User: The target is a HEAT repeat domain-containing protein from Pseudomonadota.

Target sequence: MMETLKPAFLDTARHFAALGKHDGQYASLLTFAALDPGDTFTIVELASATRALPPDGLHEAAQVLVRALEGAGDQRADYWTNRVIPYLHAIWPKTRDNISPAIAKSLGRLCVAAQDAFPEALALLRAWLQPPAYPDYLVHRLHEAGLCGRFPEQALDFLSLVIADQTQWPPSDLGACLEAIRATAPELEVDPRFERLMAHLRQHWRG

Starting minibinder: SSYVSKLISFLIDKSYKQVLKKVKSEEQKKEIKELVDIYMKKDKLIAFLFLIMVLHAAESPNPEESVQEVIDKYKKAAN

Predicted starting complex, target first:
Amino acid sequence: MMETLKPAFLDTARHFAALGKHDGQYASLLTFAALDPGDTFTIVELASATRALPPDGLHEAAQVLVRALEGAGDQRADYWTNRVIPYLHAIWPKTRDNISPAIAKSLGRLCVAAQDAFPEALALLRAWLQPPAYPDYLVHRLHEAGLCGRFPEQALDFLSLVIADQTQWPPSDLGACLEAIRATAPELEVDPRFERLMAHLRQHWRG
Amino acid sequence: SSYVSKLISFLIDKSYKQVLKKVKSEEQKKEIKELVDIYMKKDKLIAFLFLIMVLHAAESPNPEESVQEVIDKYKKAAN
């Protein structure tokens, strides 16, 4: 029954790449299949189809993964280990080129959504992170997840990657994040990244 | 898991509603509903793919004919 549709399912990526239509919906479909493939598809097959899509397909894939992890409850660690990380590793070479700010923001959300696996997620994705126009949401999610206290070094790295040096307004939760980092790992107070972010707060206070 | 299945089902419903807006033939709408019902029981991912292919066909220069080709293909595969 599904044998006539399996090649069409996996080969649809070339068709949509040529047309530039519905590739976001198809990227979502591939990512849902990777999260729950059954016996029909391997994660490698699905990742190969995802890599064939235009780069904006990664944005849709990241959004699905973020939503799935945020709603996973007790299954979050198992989803990360058995589905998310193998899929990301398999699509990773394509996603290194010309990442848009929207994709970079989604990858930042994905790092935080990994929770217990935040250090592994950051190590994988940090090369693609860049400051969004409004980092407040990412900084709030990092703070809300308690990652600054659990993983102070990685949280400092994350903050340094997503907050531009010339940001006019510091994110509302930046102070709370730096305070949690300092309380847990006081040696980081002299780290140049910590000093720069603290100076950003102090510059705002002078205004 | 039930959460991922709920997300898939939500997206299928959204795509189906878009199909109903774009497909004009009442006979084609009926055939599409019948196929969605069949594939939802067999494999939700194929139901989703079917709806995506119908949406693409409905945006072609010859939408009624293109949609019928997708319907006929998935009808054949269901048997």

Model: All structures and shifts in binding described here are computed predictions, with no measurement to confirm them.

User: What do V4D and L45M do to the binder?

Model: This candidate ranks far lower than the start. In the starting binder, V4 in helix 1 rests against target F32 and Y79, and L45 in helix 3 meets target L29 and A33. The candidate has no reliable pose. Burying a charged aspartate among aromatic rings is a plausible cost, but the two changes cannot be separated.

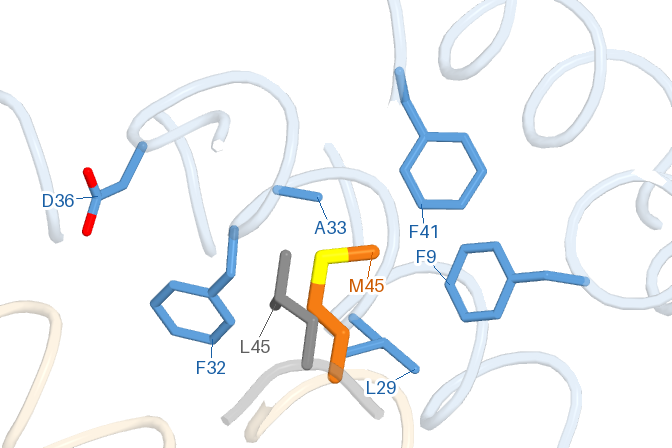
L45M near target L29, F32 and A33, with the old side chain gray, the new one orange and target residues blue. These views use one predicted model apiece and draw its polar contacts as dashes; a bond that most other predictions lack is treated as absent in the text.

User: How about L45P with E59D?

Model: Predicted binding is much weaker, and the binder's placement is uncertain. Binder E59, also in helix 3, has no consistent target contact to lose. Proline is the likelier culprit, since it tends to disrupt helices and here replaces an interface leucine.

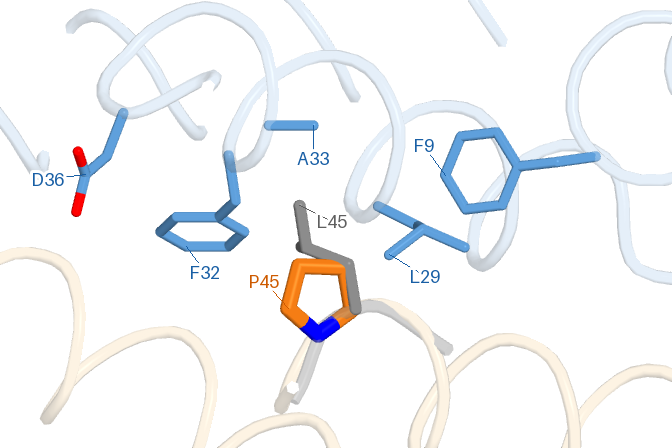
L45P beside target L29, F32 and A33.

User: And I46K with L49Y?

Model: The pair is predicted to be very damaging. In binder helix 3, I46 normally touches target M2 and L5, while L49 sits among target F9, Y26 and L29. Lysine may bring charge into a greasy patch and tyrosine may be too bulky, though there is no dependable pose to check either idea.

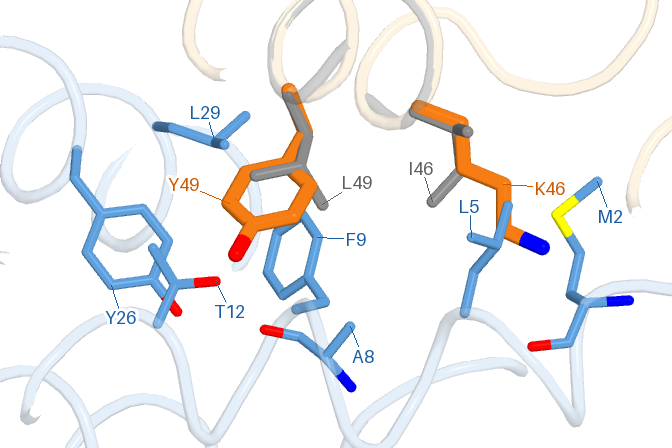
I46K and L49Y laid onto the earlier design's pose, with target M2, L5, F9, Y26 and L29.

User: What happens with F10E?

Model: It ranks higher and becomes the working design. F10, in binder helix 1, makes no lasting contact with the target, whereas glutamate forms a salt bridge with target R67. Binder Y39 also shifts from target L5 to M1. The gain probably comes from trading an idle hydrophobic ring for a complementary charge.

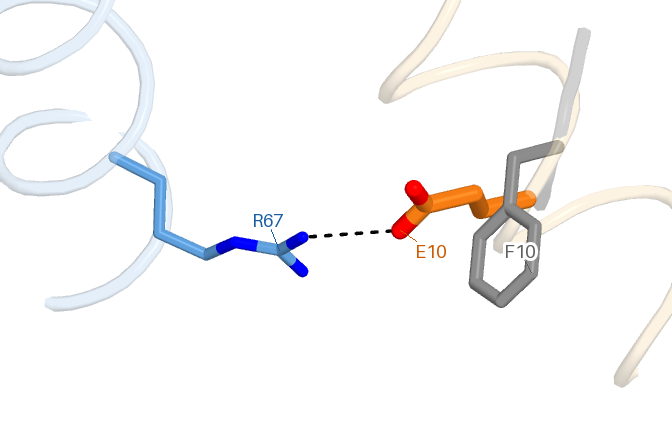
F10E with target R67.

User: What does L45E do?

Model: It gives a poorer predicted binder than the working design. Binder L45 lies against target L29, F32 and A33. Glutamate still reaches L29 and A33, but loses F32 and sits near target D36, where the like charges probably repel. Binder Y39 and K42 also lose touch with target M1.

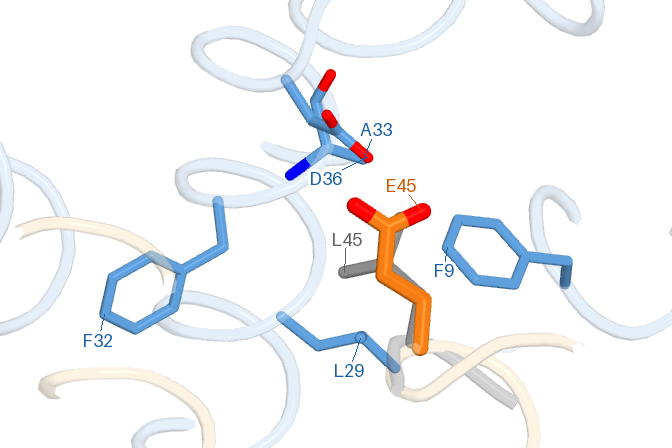
L45E among target L29, F32, A33 and D36.

User: How do V4E and L49I fare together?

Model: They rank far lower. Binder V4 contacts target F32 and Y79 in the working design, and L49 contacts target F9 and L29, but the candidate cannot be placed with confidence. Both candidates with an acid at position 4 fare badly, hinting that it needs a nonpolar side chain, although each carries a second change.

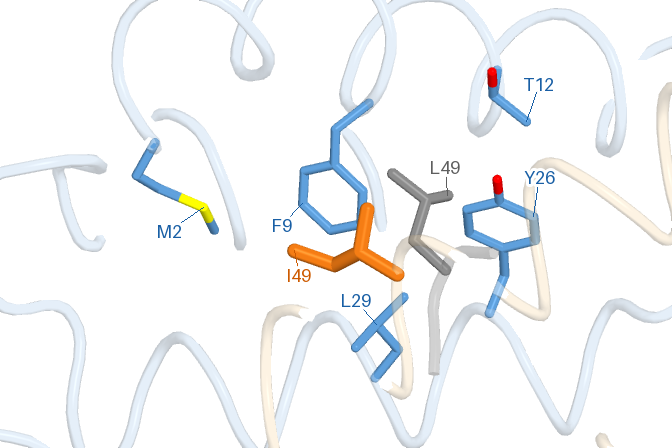
L49I near target F9, T12, Y26 and L29.

User: What about I8L with L55F?

Model: Predicted binding is stronger, so both changes join the working design. Binder position 8, in helix 1, touches target F32 with either side chain. In helix 3, L55 meets target H22, while phenylalanine finds no regular partner. These contacts do not explain the gain, and neither change can take the credit alone.

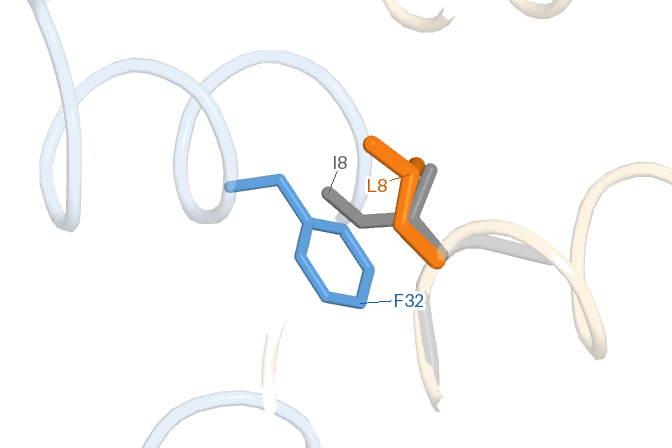
I8L beside target F32.

User: And L11F with L49H?

Model: This candidate ranks far higher, and both changes are carried forward. In binder helix 1, L11 touches only target F32, while phenylalanine also reaches target S28 and V64. Binder H49 keeps leucine's contacts with target F9 and L29 and adds a hydrogen bond to target T12. Broader packing and a well-placed polar ring could both help, but their shares are unknown.

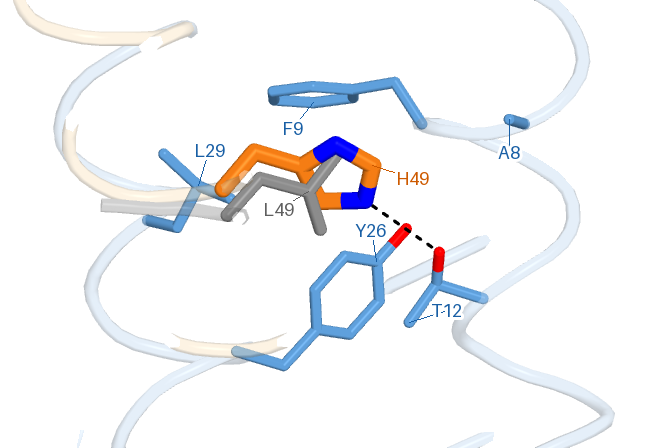
L49H among target F9, T12, Y26 and L29.

User: What is the effect of Y3Q?

Model: It is predicted to be tolerated, ranking about level, so the working design keeps Y3. Near the start of binder helix 1, the tyrosine lies over target A68 and G71. Glutamine retains only G71, while binder H49 gains packing against target T12. The aromatic ring seems dispensable here.

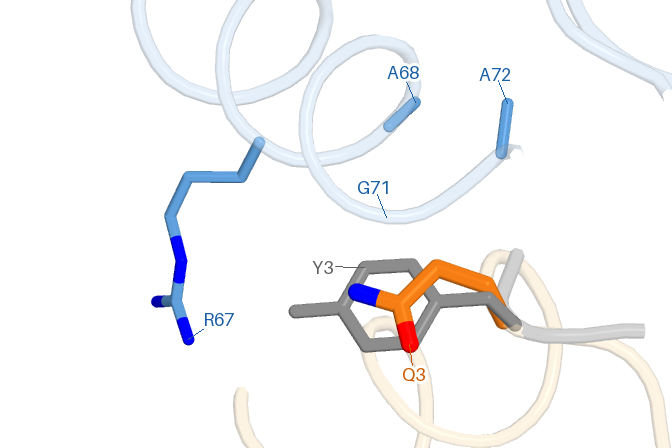
Y3Q near target A68 and G71.

User: How about L8V and F11V?

Model: The result is a poorer predicted binder. Both valines still touch target F32, but binder position 11 no longer reaches target S28 or V64. That fits a benefit from a large side chain at 11, although shortening position 8 may also contribute.

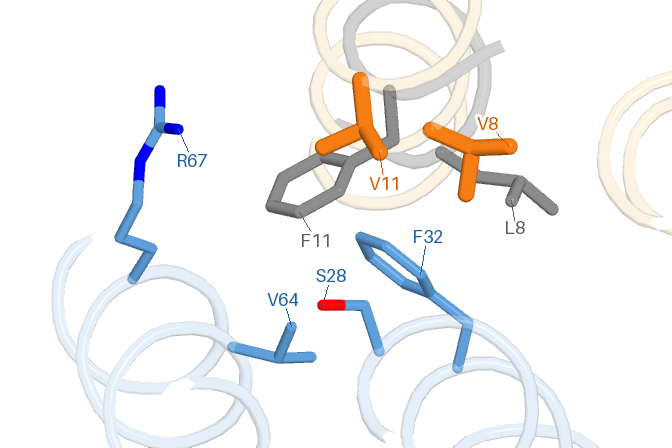
L8V and F11V with target S28, F32 and V64.

User: What do L45M and F48G do?

Model: They weaken predicted binding. F48, in binder helix 3, covers target Q25, S28 and L29, whereas glycine only grazes L29. Methionine at 45 keeps target A33 but exchanges F32 for L29. Binder helix 1 is affected too: V4 loses target F32, E10 loses its salt bridge, and F11 trades target V64 for Q25 and L29. Removing the ring may leave a gap that the interface shifts to fill, though the methionine could share the blame.

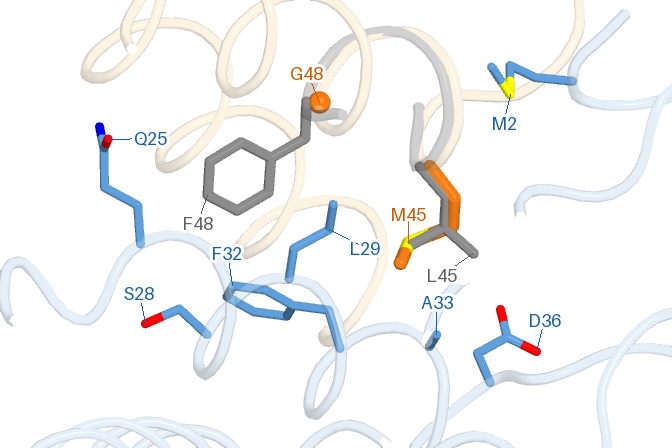
L45M and F48G with target Q25, S28, L29, F32 and A33.

User: And F55A with A77S?

Model: The ranking is essentially unchanged, and neither is adopted. Binder position 55 has no persistent target contact with either residue, and position 77, in helix 4, touches target L5 as alanine or serine. F55 therefore seems to add little, which points tentatively to I8L as the useful half of that earlier pair.

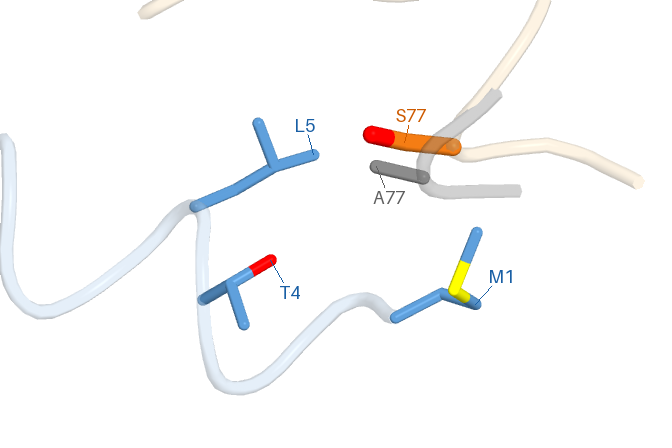
A77S near target M1, T4 and L5.

User: What happens with F48Y and H56Q?

Model: Together they are predicted to be tolerated, and the working design stays as it is. Binder Y48 keeps a ring against target Q25 and L29, adding hydrogen bonds to target S28 and the Q25 backbone. In helix 3, Q56 touches target F16 as histidine does. The new bonds may only repay the cost of stripping water from the hydroxyl.

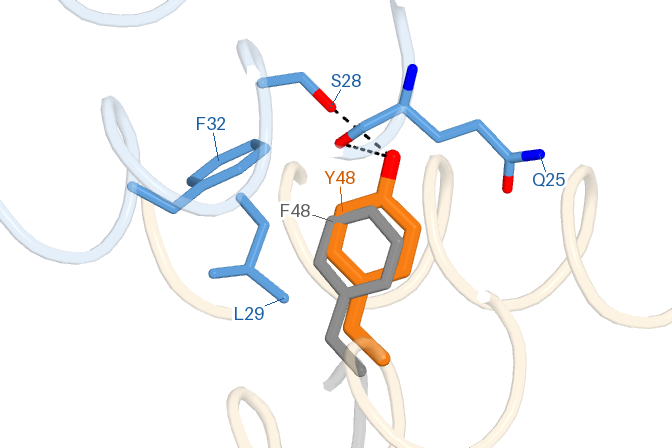
F48Y beside target Q25, S28 and L29.

User: How does L45F with F55L compare?

Model: It ranks lower. Binder F45 adds target L29 to leucine's contacts with F32 and A33, and L55 brushes target Q25, where F55 has no stable partner. Hydrogen bonds also appear from binder S1 to target Q75 and Y79, and from binder H56 to target H15. The added contacts do not account for the decline; perhaps the ring fits position 45 less comfortably than leucine.

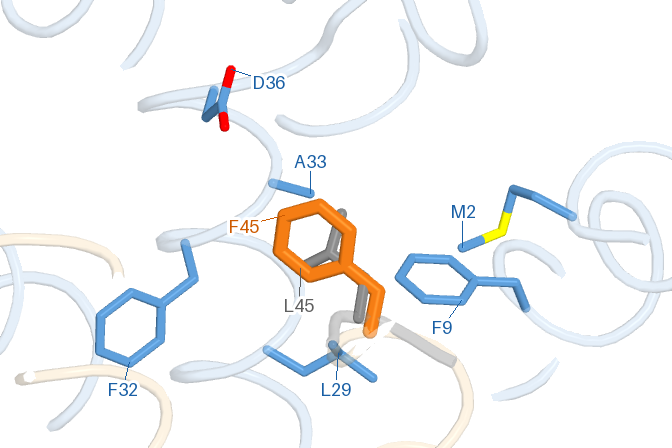
L45F among target L29, F32, A33 and D36.

User: What about E59N?

Model: Predicted binding stays about the same, so E59 remains. Neither side chain engages the target consistently, which suggests that the charge at this binder position matters little.

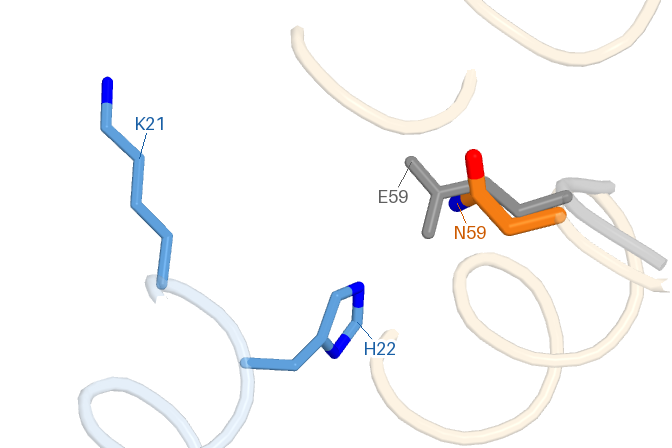
E59N with target K21 and H22.

User: And H56Q with E59D?

Model: This candidate ranks about level with the working design and does not replace it. Binder Q56 again preserves the contact with target F16, and D59, like glutamate, has no settled partner. This end of helix 3 appears to accept several polar residues.

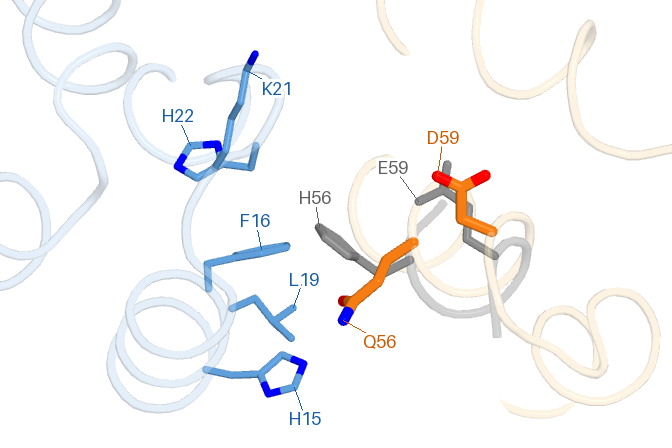
H56Q and E59D near target H15, F16, K21 and H22.

User: What does I46W do?

Model: It is predicted to be tolerated, with no clear advantage, so I46 stays. Tryptophan keeps this binder position's contacts with target M2 and L5 and extends to target K6 and F9. There seems to be room for a large ring, but covering more surface does not by itself improve a design.

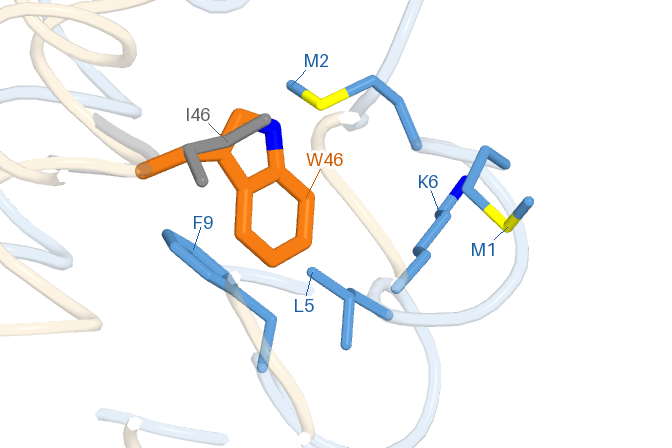
I46W with target M2, L5, K6 and F9.

User: How do L45Y and H49I fare?

Model: Predicted binding is far weaker. Binder Y45 keeps target F32 and A33, spreads onto L5, F9 and L29, and hydrogen bonds to the F32 backbone. Binder I49 still meets target F9 and L29 but cannot hydrogen bond to T12, and binder A77 loses target L5. Crowding at 45 and the missing polar contact at 49 are both plausible causes.

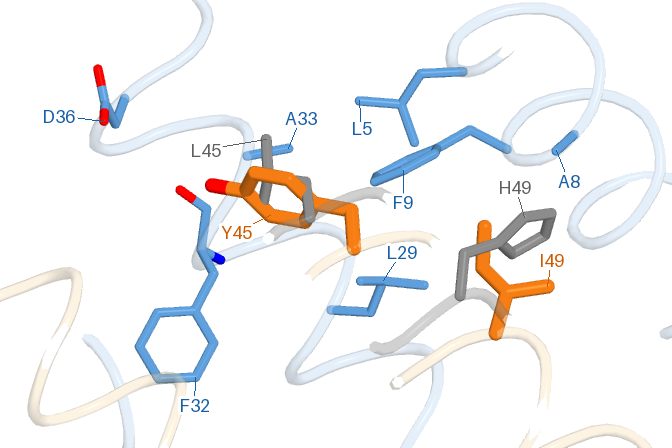
L45Y and H49I among target L5, F9, L29, F32 and A33.

User: Which design is best overall, and what does this target want from a binder?

Model: The working design carrying I8L, F10E, L11F, L49H and L55F comes out best. It ranks far higher than the start, and its interface is predicted with confidence.

Final sequence: SSYVSKLLSEFIDKSYKQVLKKVKSEEQKKEIKELVDIYMKKDKLIAFHFLIMVFHAAESPNPEESVQEVIDKYKKAAN

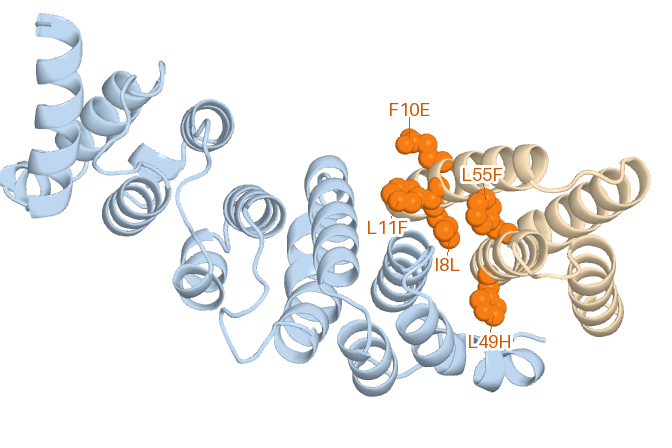
The whole final complex, with the target pale blue, the binder pale orange and side chains that differ from the start as orange spheres.

The predictions favor a largely hydrophobic face on binder helices 1 and 3. Binder V4, L7, L8, F11 and L45 gather around target F32, while binder F48, H49 and I52 cover target L29. Binder I46, helped by Y74 and A77 in helix 4, holds target L5. Within this face, the preferred side chains are a small nonpolar one at 4, leucine at 8 and 45, and aromatic rings at 11 and 48.

Polar residues are favored where they meet a matching partner: glutamate at binder position 10 for target R67, and histidine at 49 for target T12. Binder S15 and Q18 also hydrogen bond to target Q25. Binder positions 3, 46, 55, 56, 59 and 77 allow some variation.

The predictions argue against glutamate at binder position 45, next to target D36. With less certainty, because the evidence comes from paired changes, they also disfavor acids at 4, proline or aromatic rings at 45, small residues at 11 or 48, lysine at 46, and tyrosine or isoleucine at 49.